Student: The target is a bacterial nucleotidyltransferase domain-containing protein. Its sequence is: MATIPNKIKNIIFEFINELEKNNIPIDEIFLFGSYAKGNYTPESDIDLLIVSPIFQGDIIEDKKKIRKYILKISSYLEIIPCSRKEFQKKNPFIKEITKKGLKITPSNTTFQ

The starting minibinder is: MSKEEIIKLIEAQFEIPRYARWIAREMEGSSSKDIYDSAGYVVYVFAGNDKELAEELKKLMIALVDELMKEQKEKQ

The two are predicted to dock like this:
Amino acid sequence: MATIPNKIKNIIFEFINELEKNNIPIDEIFLFGSYAKGNYTPESDIDLLIVSPIFQGDIIEDKKKIRKYILKISSYLEIIPCSRKEFQKKNPFIKEITKKGLKITPSNTTFQ
Amino acid sequence: MSKEEIIKLIEAQFEIPRYARWIAREMEGSSSKDIYDSAGYVVYVFAGNDKELAEELKKLMIALVDELMKEQKEKQ
């Protein structure tokens, strides 16, 4: 299991709190990419898949809904916005992320 | 070319390579069909109803994924 640096966990926790504080509901969050695999460097992005009812399936328009929170918290955040419909379809890319990624719970500092 | 089309081209310039890197990293060992289907996730946002553009963007995405997967194997 990959050990996530505390600094990175704190950035993710702060981002989740910012979204919830601004009434952006979160159905699911997965950490994927270098931090989930354990092969990160100081230059690595923080890759998150976020499922939310506010996302409509156009990734460009959906990113606009959260861009200011990314900029406020950390520009290292790289978010895949995922609508409920797209999450239910589970195209092969989304399926791999949910299979291999670490599901995040906001109250837990250890990622599963 | 309209302003909207220009903006979409600029956005595609960043998003297509970003998703290619994600697919190459996350789908190592996946079938060619699954990789092909995954490329559509991003391509149709930019191509809309333009079938020729969609095909060209999908070809580009798949070529990038193939190159990146090859590089990943050489570094393992």

What is the site like?

Tutor: The target offers hydrophobic Phe32, Ile59, Ile60, Ile80 and Phe93 among charged residues such as Lys37, Asp47, Lys63 and Glu78. The binder's first two helices lie against them. Every structure and every shift in binding here is computed, with no measurement to confirm it.

Student: What does Y19F/Y41K do in trial 1?

Tutor: Computed binding goes down sharply. Binder Tyr19 originally touches target Ile59, Ile80 and Phe93, and binder Tyr41 meets target Glu86. The variant cannot be placed reliably, so its contacts offer no explanation.

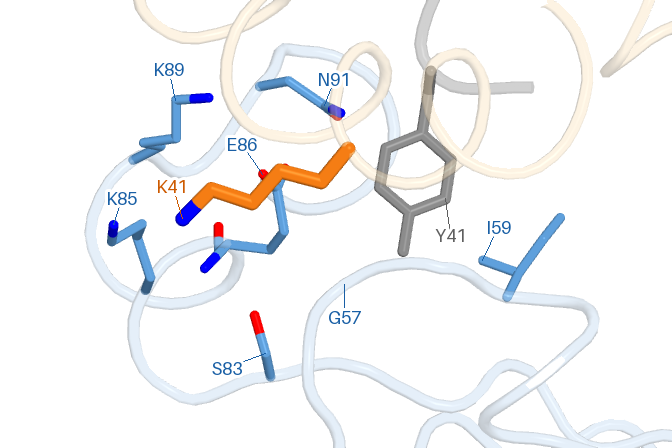
Y41K is overlaid on the earlier pose near target Glu86 and Asn91, with the old side chain gray, the new orange and target residues blue. Here and below, any dashes link polar atoms that lie close in one sampled model; only those that persist from model to model count as bonds in the text.

Student: And trial 2, E15D/R18K/S38P?

Tutor: The predicted effect is strongly negative. In the starting design, binder Glu15 and Arg18 form salt bridges with target Lys63 and Glu78, while binder Ser38 hydrogen-bonds to target Phe93's backbone. The new arrangement is uncertain, but shorter side chains might strain the bridges, and proline might distort helix 2.

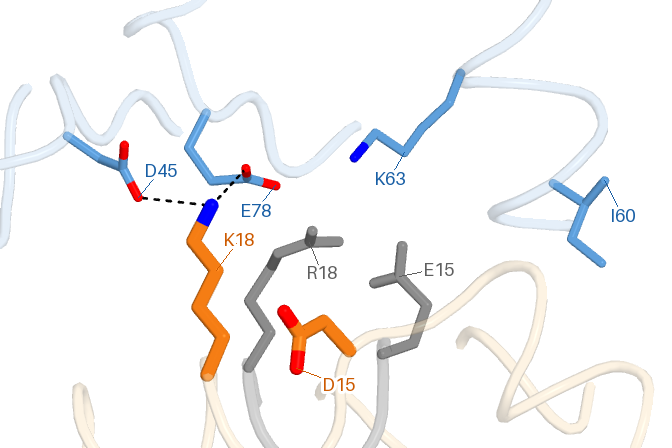
R18K and E15D appear with target Ile60, Lys63 and Glu78.

Student: What about E11P/Y41I in trial 3?

Tutor: It is expected to hurt. Binder Glu11 normally rests against target Ile60, and binder Tyr41 against target Glu86. No dependable structure emerges, though proline disturbing helix 1 is a plausible cause.

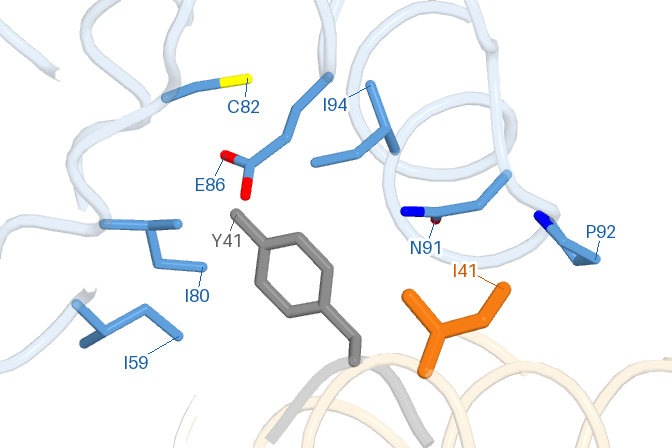
Y41I is shown near target Glu86, Asn91 and Ile94.

Student: Trial 4 is Y19D/E26A/Y41F.

Tutor: The modelled interaction gets much weaker. Besides both tyrosines, this replaces binder Glu26, which pairs with target Lys37. The new contacts are unresolved, but aspartate at binder position 19 would put a charge among hydrophobic target residues, which is probably costly.

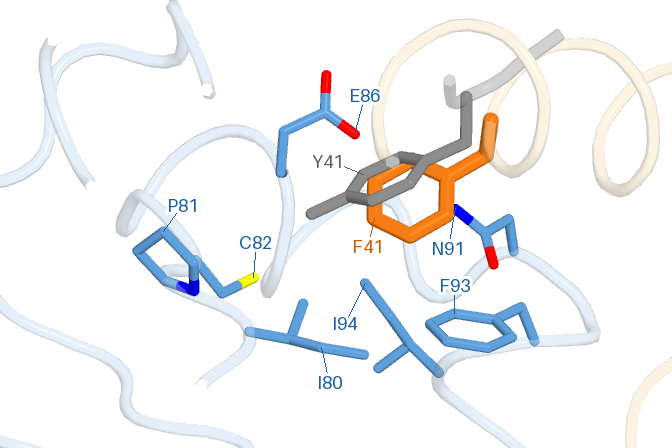
Y41F appears beside target Ile80, Glu86 and Phe93.

Student: How does trial 5, W22I/R25W/E26Y, fare?

Tutor: It is predicted to weaken binding greatly. Binder Trp22 ordinarily spans target Phe32, Glu78, Ile80 and Phe93 and hydrogen-bonds to target Asp47, which also pairs with binder Arg25. Without a trustworthy pose, the blame cannot be divided among these neighbouring mutations.

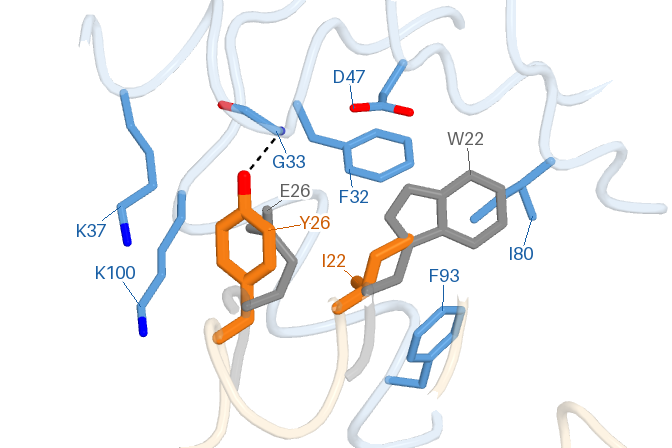
E26Y and W22I are drawn with target Phe32, Lys37 and Asp47.

Student: And E11D/Y19F/Y41W in trial 6?

Tutor: Computed binding is about unchanged, so the starting design remains the incumbent, our best so far. Binder Asp11 and Phe19 keep their predecessors' partners. Binder Trp41 reaches target Ile59, Ile80 and Phe93 and hydrogen-bonds to target Glu86, while binder Trp22 loses target Glu78. Broader contact brings no net predicted gain.

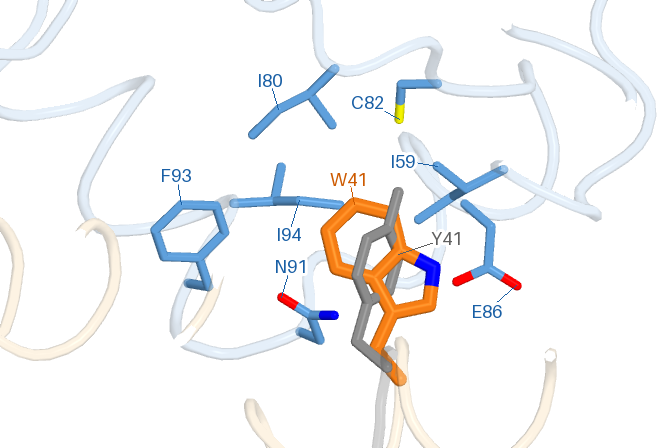
Y41W is shown among target Ile59, Ile80, Glu86 and Phe93.

Student: Trial 7 makes E28K/F46W.

Tutor: The predicted effect is negative. Binder Glu28, in a loop, only grazes target Lys100, and binder Phe46 leans on target Ile60. The variant's placement is unclear; charge repulsion or excess bulk could be responsible.

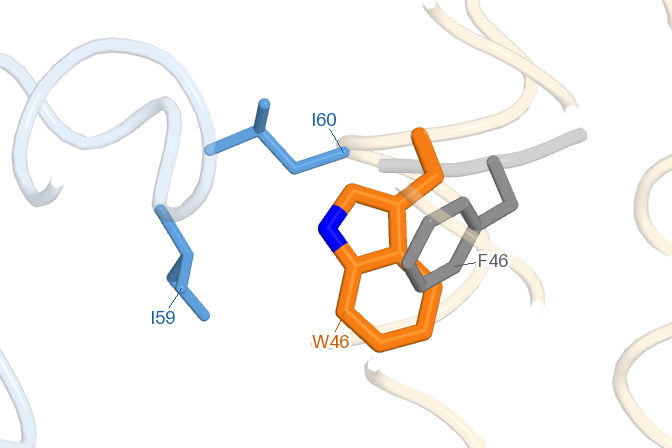
F46W appears with target Ile59 and Ile60.

Student: What happens with Y19A/I23Y in trial 8?

Tutor: Computed binding goes down steeply. Both original residues contact target Phe93 from helix 1. No reliable pose results, but alanine may leave a hollow while tyrosine crowds its surroundings.

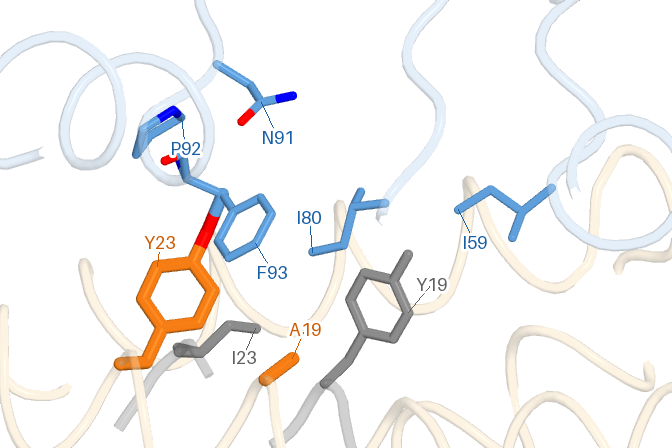
Y19A and I23Y are drawn near target Ile59, Ile80 and Phe93.

Student: And V45Q alone, in trial 9?

Tutor: It is predicted to strengthen binding, and becomes the incumbent. On helix 2, valine touches target Asp58 and Ile59, whereas glutamine touches target Gly57 and Ile59. Binder Tyr41 also gains target Asn91 and Ile94, and binder Phe46 gains target Ile59, suggesting that the helix sits more snugly.

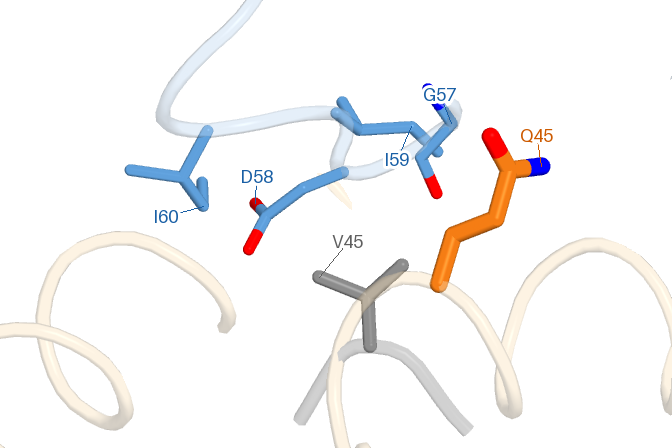
V45Q is shown beside target Gly57, Asp58 and Ile59.

Student: Trial 10 adds K8R/R25E/Y41V.

Tutor: Computed binding goes up, and all three carry forward. Binder Arg8 keeps lysine's salt bridge to target Asp58 and adds one to target Glu61. Binder Glu25 gives up the bridge to target Asp47 but removes a like-charge encounter with target Lys37. Binder Val41 merely brushes target Asn91. Better charge matching may outweigh the lost packing, though no mutation is isolated.

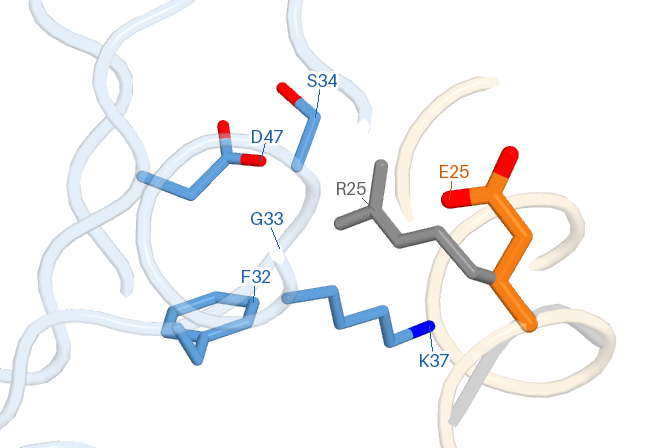
R25E appears with target Gly33, Lys37 and Asp47.

Student: What of trial 11, R18G/E26D/D34S?

Tutor: It is expected to hurt badly. The incumbent's Arg18, Glu26 and Asp34 meet target Glu78, Lys37 and Pro92, respectively. The variant has no settled placement, but glycine cannot keep arginine's salt bridge and may loosen helix 1.

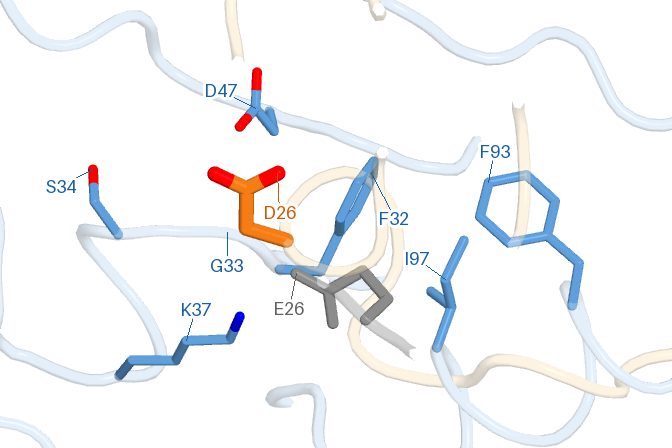
E26D is overlaid on the earlier pose near target Phe32, Gly33 and Lys37.

Student: And I7K/W22R in trial 12?

Tutor: The modelled interaction gets weaker. Binder position 7 has no lasting target contact either way. Binder Arg22 keeps target Ile80 and Phe93 but loses Phe32 and Asp47. It pairs with target Glu78 while binder Arg18 loses that bridge, so the arginines may compete.

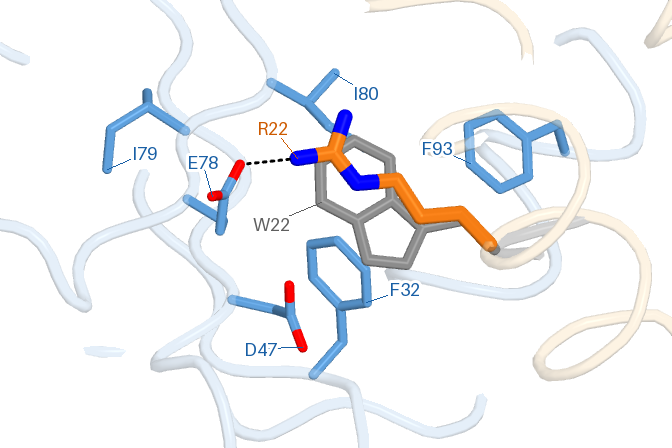
W22R is drawn among target Phe32, Asp47, Glu78 and Phe93.

Student: Trial 13 is D37E/F46L.

Tutor: The predicted effect is strongly positive, making this the incumbent. On helix 2, the longer Glu37 reaches target Pro92, where the previous incumbent's aspartate has no steady contact. Binder Leu46 keeps target Ile59 and releases Ile60. Either might improve the fit, but these modest changes hardly explain so large a gain.

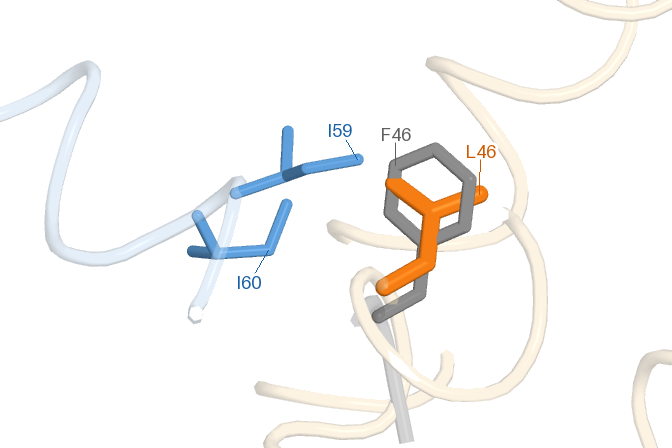
F46L is shown with target Ile59 and Ile60.

Student: How about E26A/K58A in trial 14?

Tutor: Computed binding stays roughly level, and the incumbent stands. Binder Ala26 loses the salt bridge to target Lys37 and hydrogen bond to target Gly33, trades target Phe32 for Phe93, and keeps its backbone bond to target Lys100. Binder position 58, in helix 3, makes no steady contact. The glutamate's polar contacts therefore seem dispensable.

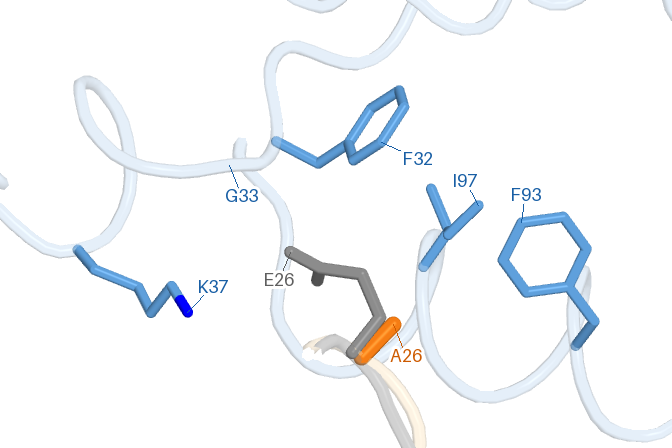
E26A appears near target Phe32, Lys37 and Phe93.

Student: What does S38W do in trial 15?

Tutor: It is predicted to weaken binding. Tryptophan touches target Asn91 and Phe93 but forfeits serine's hydrogen bond to the latter's backbone. Binder Tyr19 and Ile23 both lose target Phe93, suggesting that the bulky ring disrupts nearby packing.

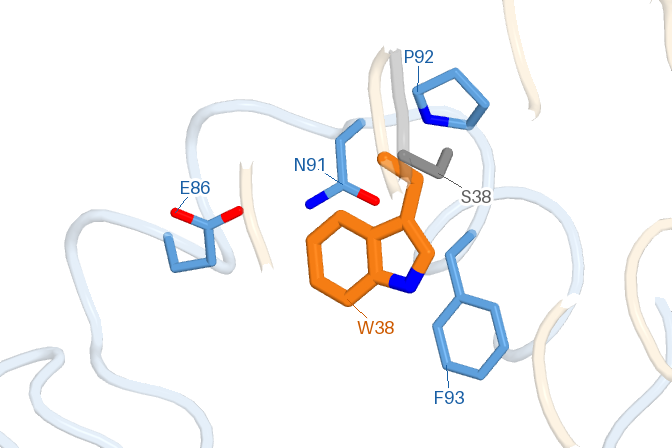
S38W is drawn beside target Asn91, Pro92 and Phe93.

Student: And trial 16, W22R/I23M/K33E?

Tutor: Computed binding goes down. Binder Arg22 bridges to target Asp47 and Glu78 but approaches the positive target Lys63. Binder Met23 retains target Phe93, and binder position 33 still lacks steady contact. Binder Arg8 and Glu11 lose bridges to target Glu61 and Lys64. As in trial 12, arginine seems a poor substitute for the broad ring, though neither trial isolates it.

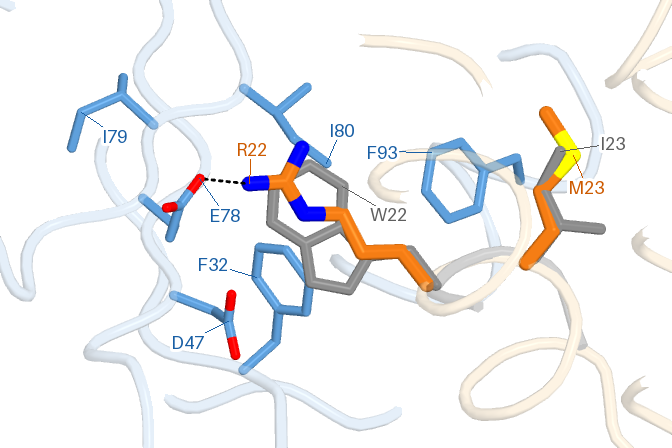
W22R and I23M appear with target Asp47, Glu78 and Phe93.

Student: Trial 17 is Y19F by itself.

Tutor: The predicted effect is about neutral, and the mutation is not kept. Binder Phe19 still touches target Ile59, Ile80 and Phe93, so the ring appears to matter more than the hydroxyl. This also points toward Y41K as the trouble in trial 1, albeit in a different background.

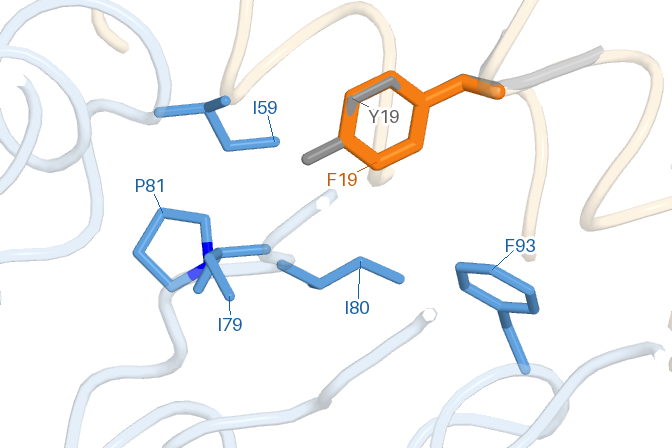
Y19F is shown among target Ile59, Ile80 and Phe93.

Student: Which design is best overall?

Tutor: The one from trial 13, carrying K8R/R25E/D37E/Y41V/V45Q/F46L, with much stronger predicted binding than the start and a confidently modelled interface. Its sequence is: MSKEEIIRLIEAQFEIPRYARWIAEEMEGSSSKDIYESAGVVVYQLAGNDKELAEELKKLMIALVDELMKEQKEKQ

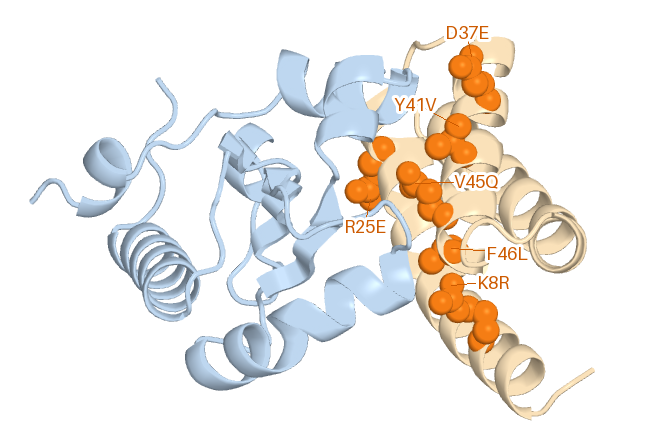
The whole complex shows the target in pale blue and the binder in pale orange, with mutated side chains as orange spheres.

Student: So what does this target want from a binder?

Tutor: The predictions favor a hydrophobic core on helix 1: tyrosine or phenylalanine at 19, tryptophan at 22 and isoleucine at 23, together covering target Ile80 and Phe93. Around it, they favor matched charges, with binder Arg8 facing target Asp58 and Glu61, binder Glu11 and Glu15 facing target Lys64 and Lys63, and binder Arg18 facing target Glu78. Binder position 26 tolerates alanine.

On helix 2, they favor a small, hydrogen-bonding Ser38 and a polar Gln45, which in the best model bonds to target Glu86 and the backbone of target Ile59. Binder Glu37 and Leu46 are favored as a pair, while position 41 need not be aromatic. They argue against bulk at 38 and, less certainly because those mutations come in groups, against proline or glycine in the contacting helices, or small or charged replacements for the rings at 19 and 22.